Reading an antibody interface against a RidA family protein

The target is a RidA family protein from Actinomadura rubrisoli: MHPYTPVRRAGDLLFVSGQLGVDDQGELPGDITAETHLAFANLRGQLEQHGAGLSDVVKVTVYLGDLADRAEFDPIYADYFREPRPARTCIEAGALPFGARVEFEAVAYLPG

The starting antibody Fv, numbered sequentially along each chain, with H: marking heavy-chain residues, L: light-chain residues and no prefix the target's: VH: EVQLQQSGTVLARPGTSVKMSCKASGYTFTDYFIHWVKQRPGQGLEWIGSIAPISGIINYKQKFKGKAKLTAVTSASTAYMEVNSLTNEDSAVYYCTRDGNTPPFAYWGQGTLVTVSA VL: DIQMTQTTSSLSASLGDRVTIGCRASQDFPPGVNWYQQKPDGAVRLLIYYPSMLQSGVPSRFSGSGSGTHFSLTISNLEQEDIGTYFCHQNYDRSRTFGSGTKLEIK

Predicted structure:
């Protein structure tokens, strides 16, 4: 049981908690590329539980453990978020849970 | 240990319905979608649809809309699929599988054989 | 819908061989394909996902590679228990398509 709700609906908006690139065993892969793909798979899974998809995402906040990884992260990110892309903030975090290289949270618009 | 146990072989007449089950154990049933996959004799795998047990959200491949009905009973950790108006084209093995996205479709049931004959 | 094509429907190889099974997607999609083994008795298991991550409990003689629209599964040092049919799969779009399968026989 988590001290937070993974996805919270407020009106037409879904707020999705930070997603890490962990597998179903809680393990991180050994590089930013694989971690980014898994984080996106986990984000998609959370959205789908609520009837949404990546195309419904309007805002993303990206936390990188090392901002230098942005060069590898951005091409992958752009493959998942095609035009029109969500608004984005991307910053370097001092530390992320479990020593993760990337975490991101999202807001989706799902009018109902 | 994650397990998906499916119901036994069904012999059915054309025009009737069959309801098969997929009982989950070893994980929190409501955390994952259950997907269903069809395989006709000597053929490949074909996705039918999925259900999220907690919300009741269901997705169907277009050709199976109206043909298959997915349900879930969370208190029994069991997903069900009903296939109606049976014809010879519905004779197949039907699998359930759990989608965790990381990884996808990692755990499969043993399959339910449905044979439709006059 | 993303179509998955496996042009080789069957392969025959000897124990100890290195076997490569190909899969082509009709369009690029992240993160790539998944690979499943179906044993002769019908049991299905995941081998590889996205397209090079080895599933827990799968022998390391299995490996996946590829990017864009071309993907392959490689079995090194072929063993008797590797008999079966191998399917590629995409879980990216709603169609969730499988390739038609490649049957692997040992002799």
């Amino acid at each position: 049981m988590h001290p937070y709700t993974p996805v919270r609906r407020a009106g037409d908006l879904l707020f999705v908690s930070g997603q890490l690139g962990v597998d179903d065993q809680g393990e991180l892969p050994g590089d930013i590329t694989a971690e980014t793909h898994l984080a996106f798979a986990n984000l998609r899974g959370q959205l789908e539980q609520h009837g949404a998809g990546l195309s419904d995402v309007v805002k993303v906040t990206v936390y990188l453990g090392d901002l230098a990884d942005r060069a590898e992260f951005d091409p992958i990110y752009a493959d998942y978020f095609r035009e029109p892309r969500p608004a984005r903030t991307c910053i370097e975090a001092g530390a992320l849970p479990f020593g993760a290289r990337v975490e991101f949270e999202a807001v989706a618009y799902l009018p109902g | 240990e994650v397990q998906l146990q499916q119901s036994g072989t069904v012999l059915a007449r054309p025009g009737t319905s069959v309801k098969m089950s997929c009982k989950a154990s070893g994980y929190t049933f409501t955390d994952y979608f259950i997907h269903w996959v069809k395989q006709r004799p000597g053929q490949g795998l074909e996705w039918i649809g999925s259900i999220a047990p907690i919300s009741g959200i269901i997705n169907y491949k277009q050709k199976f809309k109206g043909k298959a009905k997915l349900t879930a009973v969370t208190s029994a950790s069991t997903a069900y699929m009903e296939v109606n108006s049976l014809t010879n084209e519905d004779s197949a093995v039907y699998y359930c599988t759990r989608d965790g996205n990381t990884p996808p479709f990692a755990y499969w049931g043993q399959g339910t054989l449905v044979t439709v004959s006059a | 819908d993303i179509q998955m094509t496996q042009t080789t429907s069957s392969l025959s190889a000897s124990l100890g061989d290195r076997v490569t099974i190909g899969c082509r997607a009709s369009q690029d999609f992240p993160p790539g394909v998944n690979w499943y083994q179906q044993k002769p008795d019908g049991a299905v298991r995941l081998l590889i996902y996205y397209p090079s991550m080895l599933q827990s409990g799968v022998p390391s003689r299995f490996s996946g590679s590829g990017s864009g629209t071309h993907f392959s599964l490689t079995i090194s040092n072929l063993e008797q228990e590797d008999i079966g049919t191998y399917f590629c799969h995409q879980n990216y779009d709603r169609s969730r398509t499988f390739g038609s399968g490649t049957k692997l026989e040992i002799k």

However plausible they seem, all the structures and binding effects here are predictions, not measurements.

What does H:Y32→R/L:Y49→A do to the starting design? H:Y32 grazes D24 and Q49, while the framework residue L:Y49 brushes D23 and L38. The mutant is predicted to bind far more weakly, so the start remains the incumbent. The arginine stays just as peripheral, and the alanine makes no lasting contact. One or both rings may support the binding loops, but the contacts alone do not explain the drop.

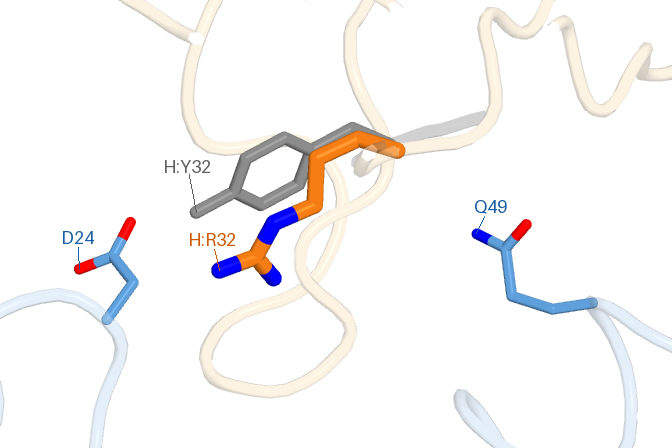
H:Y32→R beside D24 and Q49, with the old side chain gray, the new one orange and target residues blue. Only one of the repeated predictions is pictured each time, with dashes for its possible hydrogen bonds; some don't hold up in repeat predictions, and the text doesn't count them.

Suppose two prolines become aromatics, in H:P103→F/L:P31→W? H:P103 rests against D24, and L:P31 against H37. The pair is predicted to be tolerated, with no gain, and is set aside. The phenylalanine covers D23, D24 and Q25, and the tryptophan reaches A41, R44 and Y80. However, H:R98 loses its salt bridge to D24 and H:T102 its hydrogen bond to V22, so gains and losses may cancel.

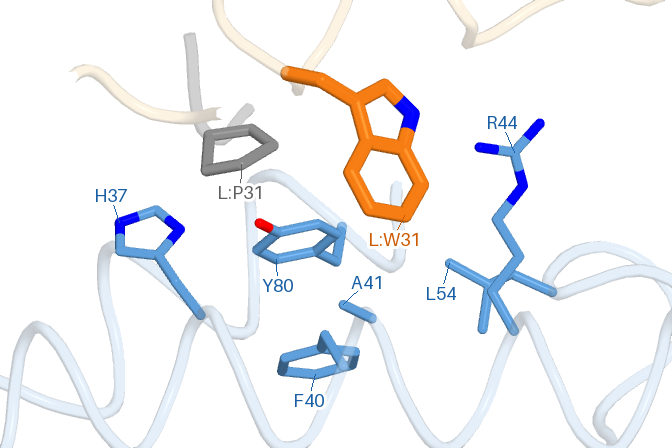
L:P31→W among H37, A41, R44 and Y80.

How does H:T102→V fare? This CDR-H3 threonine hydrogen-bonds to N42 and the backbone of V22, lies against L38, and pairs its own backbone with that of D24. The edit is predicted to be advantageous, and the mutant becomes the incumbent. Valine keeps the backbone bond and nestles against V22, D23 and L38. It has nearly threonine's shape, with a methyl in place of the hydroxyl, so this partly nonpolar niche probably rewards burial more than side-chain hydrogen bonds.

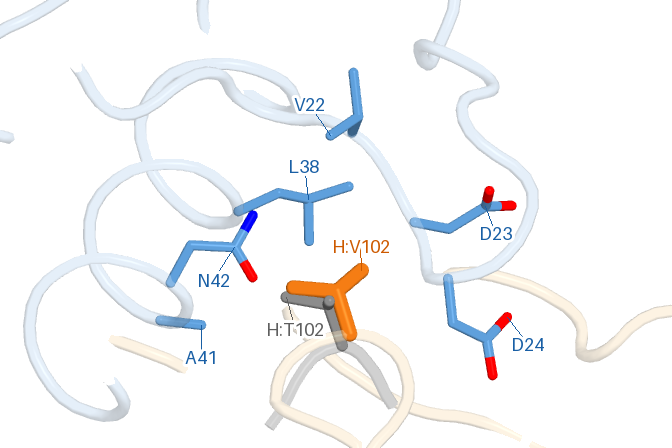
H:T102→V surrounded by V22, D23, D24, L38 and N42.

With valine in place, what about H:P103→F alone? The proline now only skims D23 and D24. This mutant ranks far lower. Phenylalanine again spreads over D23 to Q25, but the H:R98 salt bridge disappears, as does the backbone pairing of H:V102 with D24, despite other hydrogen bonds forming there. Proline probably holds the loop in a useful shape. Either the tryptophan or the threonine could have cushioned this edit earlier.

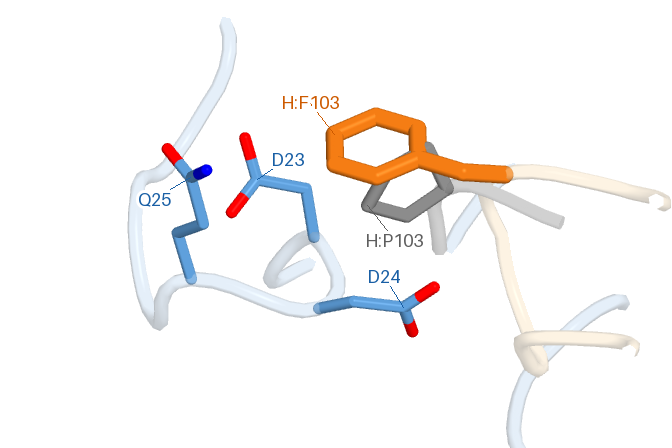
H:P103→F next to D23, D24 and Q25.

What happens with methionines, in H:V102→M/L:P30→M? The valine sits against V22, D23 and L38, and the CDR-L1 proline against D79 and Y80. The pair is predicted to be severely damaging. No reliable bound arrangement emerges, so there are no new contacts to read. A long, flexible side chain might fit poorly at either site, and the blame cannot be divided.

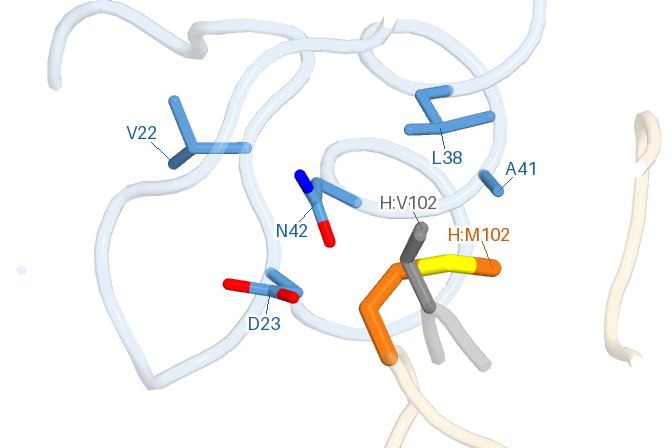
H:V102→M with V22, D23, L38, A41 and N42.

Does an added methyl matter in H:S55→T? This CDR-H2 serine hydrogen-bonds to the backbone of Q49. The mutant ranks level with the incumbent, which stays. Threonine preserves the bond and adds contact with Q49 and H50. There seems to be room here, though filling this much of it earns nothing.

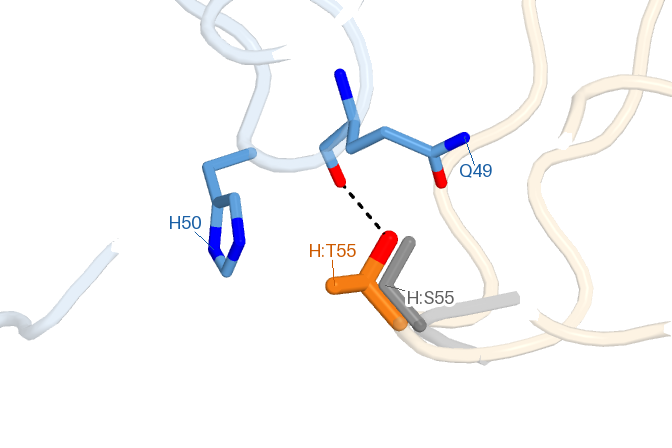
H:S55→T beside Q49 and H50.

What follows from trimming two side chains with L:Y49→F/L:N91→G? The tyrosine lies at the fringe of D23 and L38, and L:N91 hydrogen-bonds to R44 through its backbone. The pair is expected to be neutral and is not kept. Phenylalanine still brushes L38, and glycine retains the bond to R44, which needs no side chain. Neither the hydroxyl nor the amide appears essential.

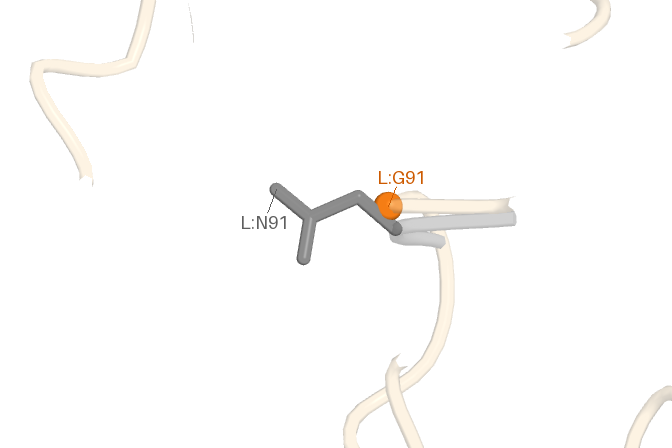
L:N91→G, with no target residue near enough to be drawn.

Consider H:V102→P: how does a ring do where valine meets V22, D23 and L38 and bonds to the D24 backbone? The mutant is expected to be a much weaker binder, and its position on the target cannot be modelled with confidence. Proline is small and nonpolar too, but it restricts the backbone and would sit directly before H:P103, which may distort the loop.

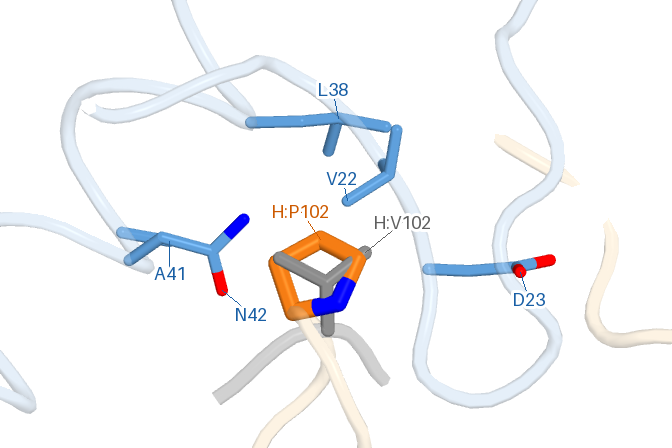
H:V102→P laid onto the earlier design's pose, near V22, D23, L38, A41 and N42.

What is the hydroxyl worth in L:Y50→F? This CDR-L2 tyrosine leans on L38 and A41 in a target helix. The edit is predicted to be tolerated, without displacing the incumbent. Phenylalanine keeps both contacts, which suggests that they need no hydroxyl. A salt bridge between L:D28 and R82 drops out at no apparent cost.

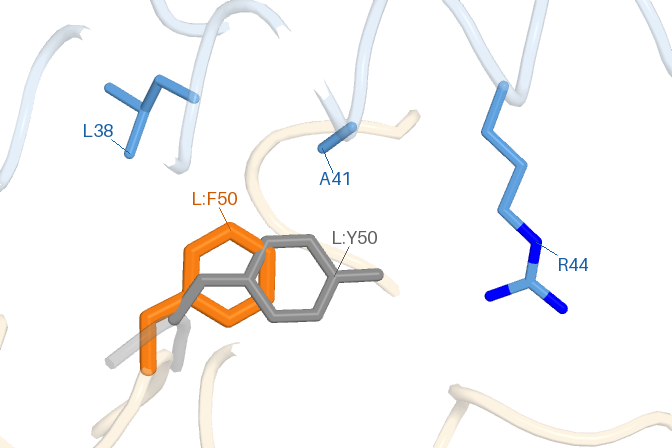
L:Y50→F near L38, A41 and R44.

And the same change on the heavy chain, H:Y32→F, where tyrosine only grazes D24 and Q49? Predicted binding is essentially unchanged, and the tyrosine stays. The new ring remains at the edge of Q49. Both tyrosines from the first mutant have now given up their hydroxyls harmlessly, which hints that a lost ring, or the added charge, caused that drop.

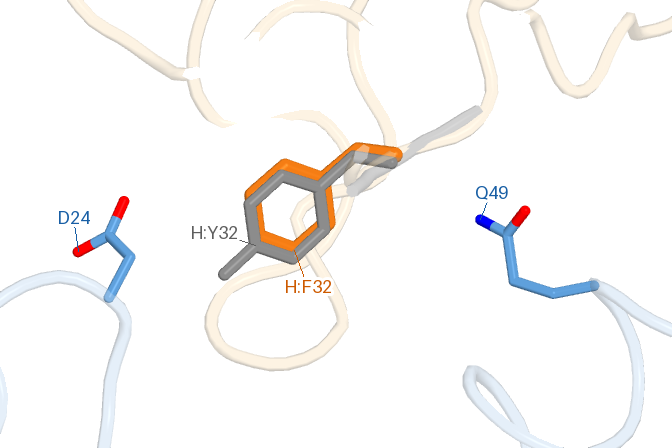
H:Y32→F alongside D24 and Q49.

Where does H:I57→T/L:P31→R lead? The isoleucine presses against H50, and the proline now against Y80. The pair is expected to hurt. Threonine makes only glancing contact with the stretch from E48 to G51, while arginine reaches A41 and brings its positive charge close to R44. Lost packing and charge repulsion are both plausible causes.

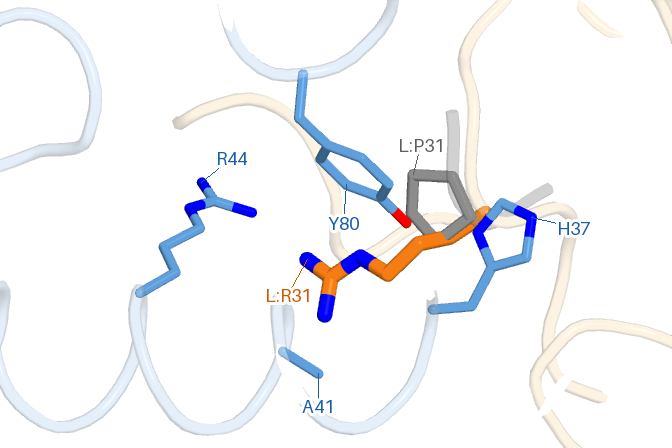
L:P31→R amid H37, A41, R44 and Y80.

What about H:S55→L/L:P31→D? The serine bonds to the Q49 backbone, and the proline contacts Y80. The mutant is predicted to bind more tightly and takes over as incumbent, carrying both edits along with H:V102. Leucine trades the hydrogen bond for packing against H50, and aspartate forms a salt bridge with R44. Nearby, H:I57 gains G51, and L:Y50 shifts from L38 and A41 to H37. Opposite charge at R44 and nonpolar cover for H50 both make chemical sense, but neither edit is tested alone.

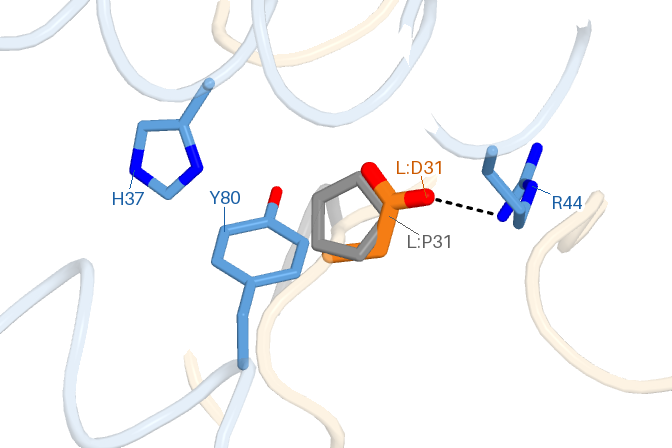
L:P31→D with H37, R44 and Y80.

How does H:V102→P play out in this setting? Valine still contacts V22, D23 and L38 and pairs with the D24 backbone. The edit is again predicted to be highly damaging. This time the complex can be read: proline keeps a backbone bond to D24 and touches L38 and A41, but leaves V22 and D23. That suggests the niche needs valine's shape as well as its nonpolar character.

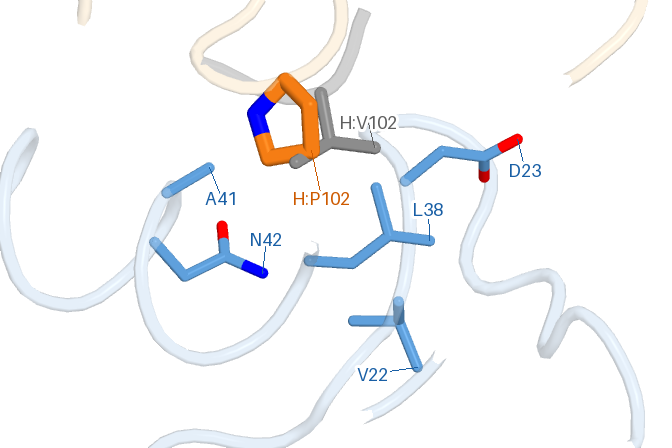
H:V102→P among V22, D23, L38, A41 and N42.

Next, what does L:P30→L do at the contact with D79 and Y80? This mutant ranks far below the incumbent. Leucine touches the same residues, yet L:N91 loses its backbone bond to R44, L:R96 moves away from R44, and distant H:I57 loses G51. Proline's compact, rigid ring may set how the whole antibody sits.

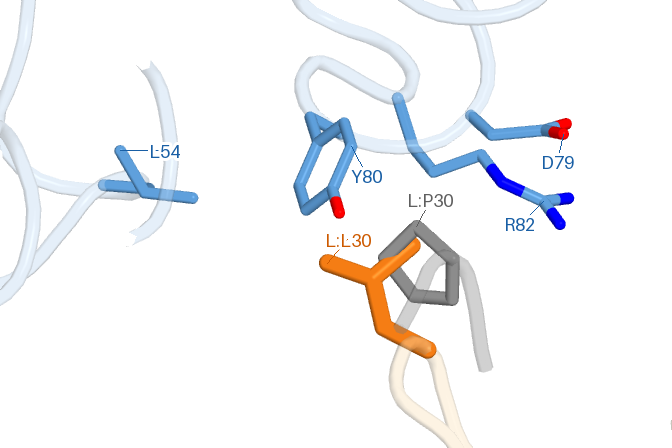
L:P30→L near L54, D79, Y80 and R82.

What if a whole ring goes, in L:Y50→S? The tyrosine now lies against H37 and hydrogen-bonds to it. The edit is predicted to be tolerated, though it brings no benefit and is not adopted. Serine gives up H37 and merely brushes L38. A contact can evidently look convincing and contribute little.

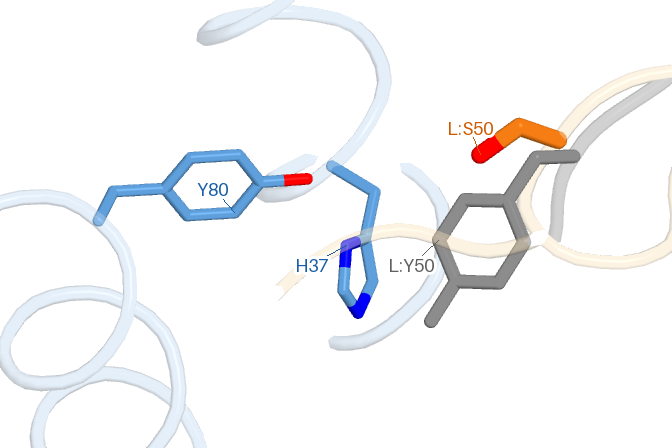
L:Y50→S with H37 and Y80.

How should H:V102→H/L:D28→P turn out? The valine occupies its niche by V22, D23 and L38, while the aspartate makes only slight contact with R82. The mutant is expected to be a far weaker binder, and no dependable complex is obtained. A bulkier, polar histidine would fit the pattern of poor replacements for this valine, although a new proline could also disturb CDR-L1.

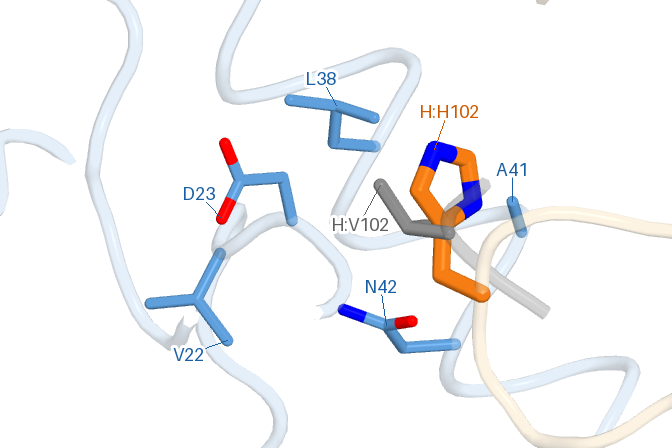
H:V102→H set against V22, D23, L38, A41 and N42.

What comes of replacing two light-chain prolines through L:P30→I/L:P51→A? The first meets D79 and Y80, the second A34 and H37. The pair is predicted to bind more weakly. Isoleucine keeps its neighbours, alanine has no persistent contact, and although L:D31 gains a hydrogen bond to Y80, the bond from L:N91 to R44 is lost again. That echo of the leucine mutant points toward L:P30, without clearing the other edit.

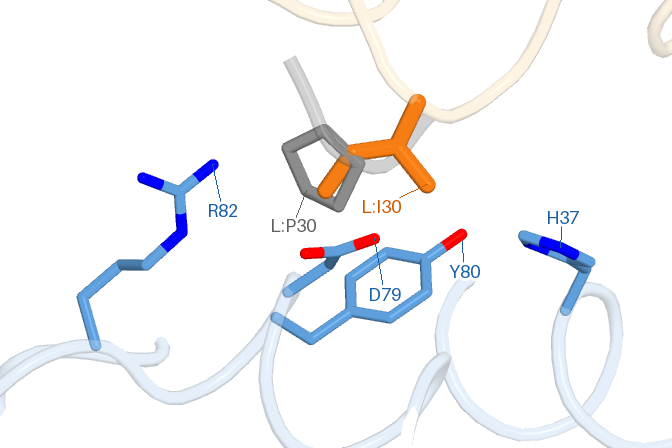
L:P30→I beside H37, D79, Y80 and R82.

What does a longer, charged side chain do in H:N101→R? The asparagine sits loosely by A41, N42 and G45. The mutant ranks about the same, and the incumbent stands. Arginine only skirts N42 and Q46, and new hydrogen bonds from H:V102 to N42 and from H:Y107 to D24 bring no net gain. The position probably has space to spare and no strong partner.

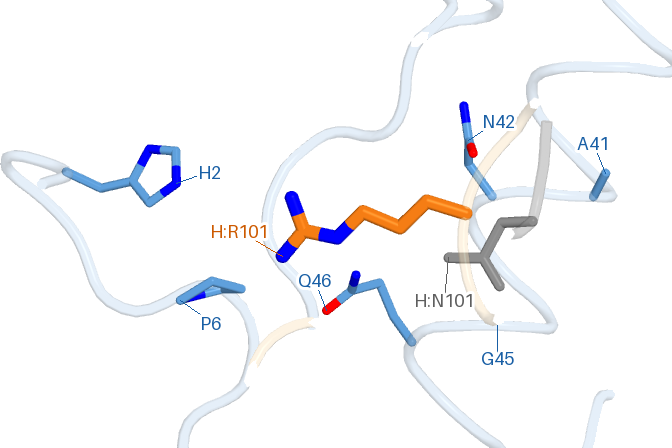
H:N101→R near A41, N42, G45 and Q46.

The best design overall thus carries H:T102→V/H:S55→L/L:P31→D. It ranks far higher than the start, and its interface is predicted with confidence.

Its sequence is: VH: EVQLQQSGTVLARPGTSVKMSCKASGYTFTDYFIHWVKQRPGQGLEWIGSIAPILGIINYKQKFKGKAKLTAVTSASTAYMEVNSLTNEDSAVYYCTRDGNVPPFAYWGQGTLVTVSA VL: DIQMTQTTSSLSASLGDRVTIGCRASQDFPDGVNWYQQKPDGAVRLLIYYPSMLQSGVPSRFSGSGSGTHFSLTISNLEQEDIGTYFCHQNYDRSRTFGSGTKLEIK

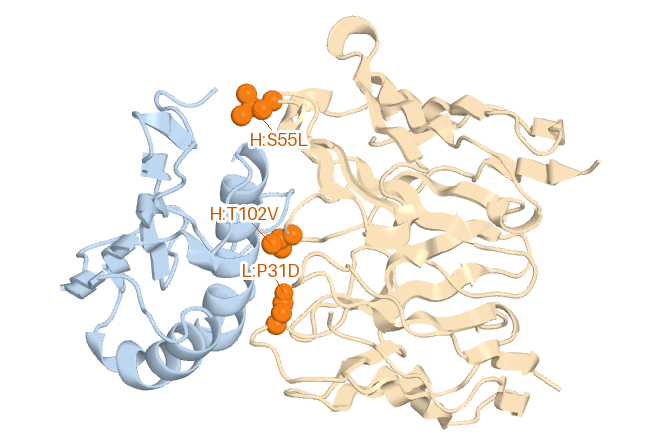
The final complex, with the target pale blue, the binder pale orange and side chains that differ from the start as orange spheres.

So what does this target want from a binder? The predictions favor a compact, branched, nonpolar side chain at H:102, tucked against V22, D23 and L38, with its backbone bonded to D24. They favor keeping H:P103 beside it and the salt bridge from H:R98 to D24. Around R44 they favor an acid at L:31 and backbone hydrogen bonds from L:91 and L:92, with L:P30 resting on D79 and Y80. At H50 they favor nonpolar cover from H:L55 and H:I57, though the evidence for these residues and for the acid comes from paired edits. H:F33 against E48 and Q49, the backbone bond from H:D31 to Q49 and the salt bridge from L:R96 to E48 persist but are untested.

The predictions leave latitude at L:50 and H:101, and in the side chain of L:91. They argue against proline at H:102 and against replacing L:P30 or H:P103 with something larger. More tentatively, they disfavor bulky residues at H:102, another positive charge beside R44, and removing the aromatic rings at H:32 and L:49 together. Throughout, they favor a close fit that preserves the shape of the loops over simply adding contacts.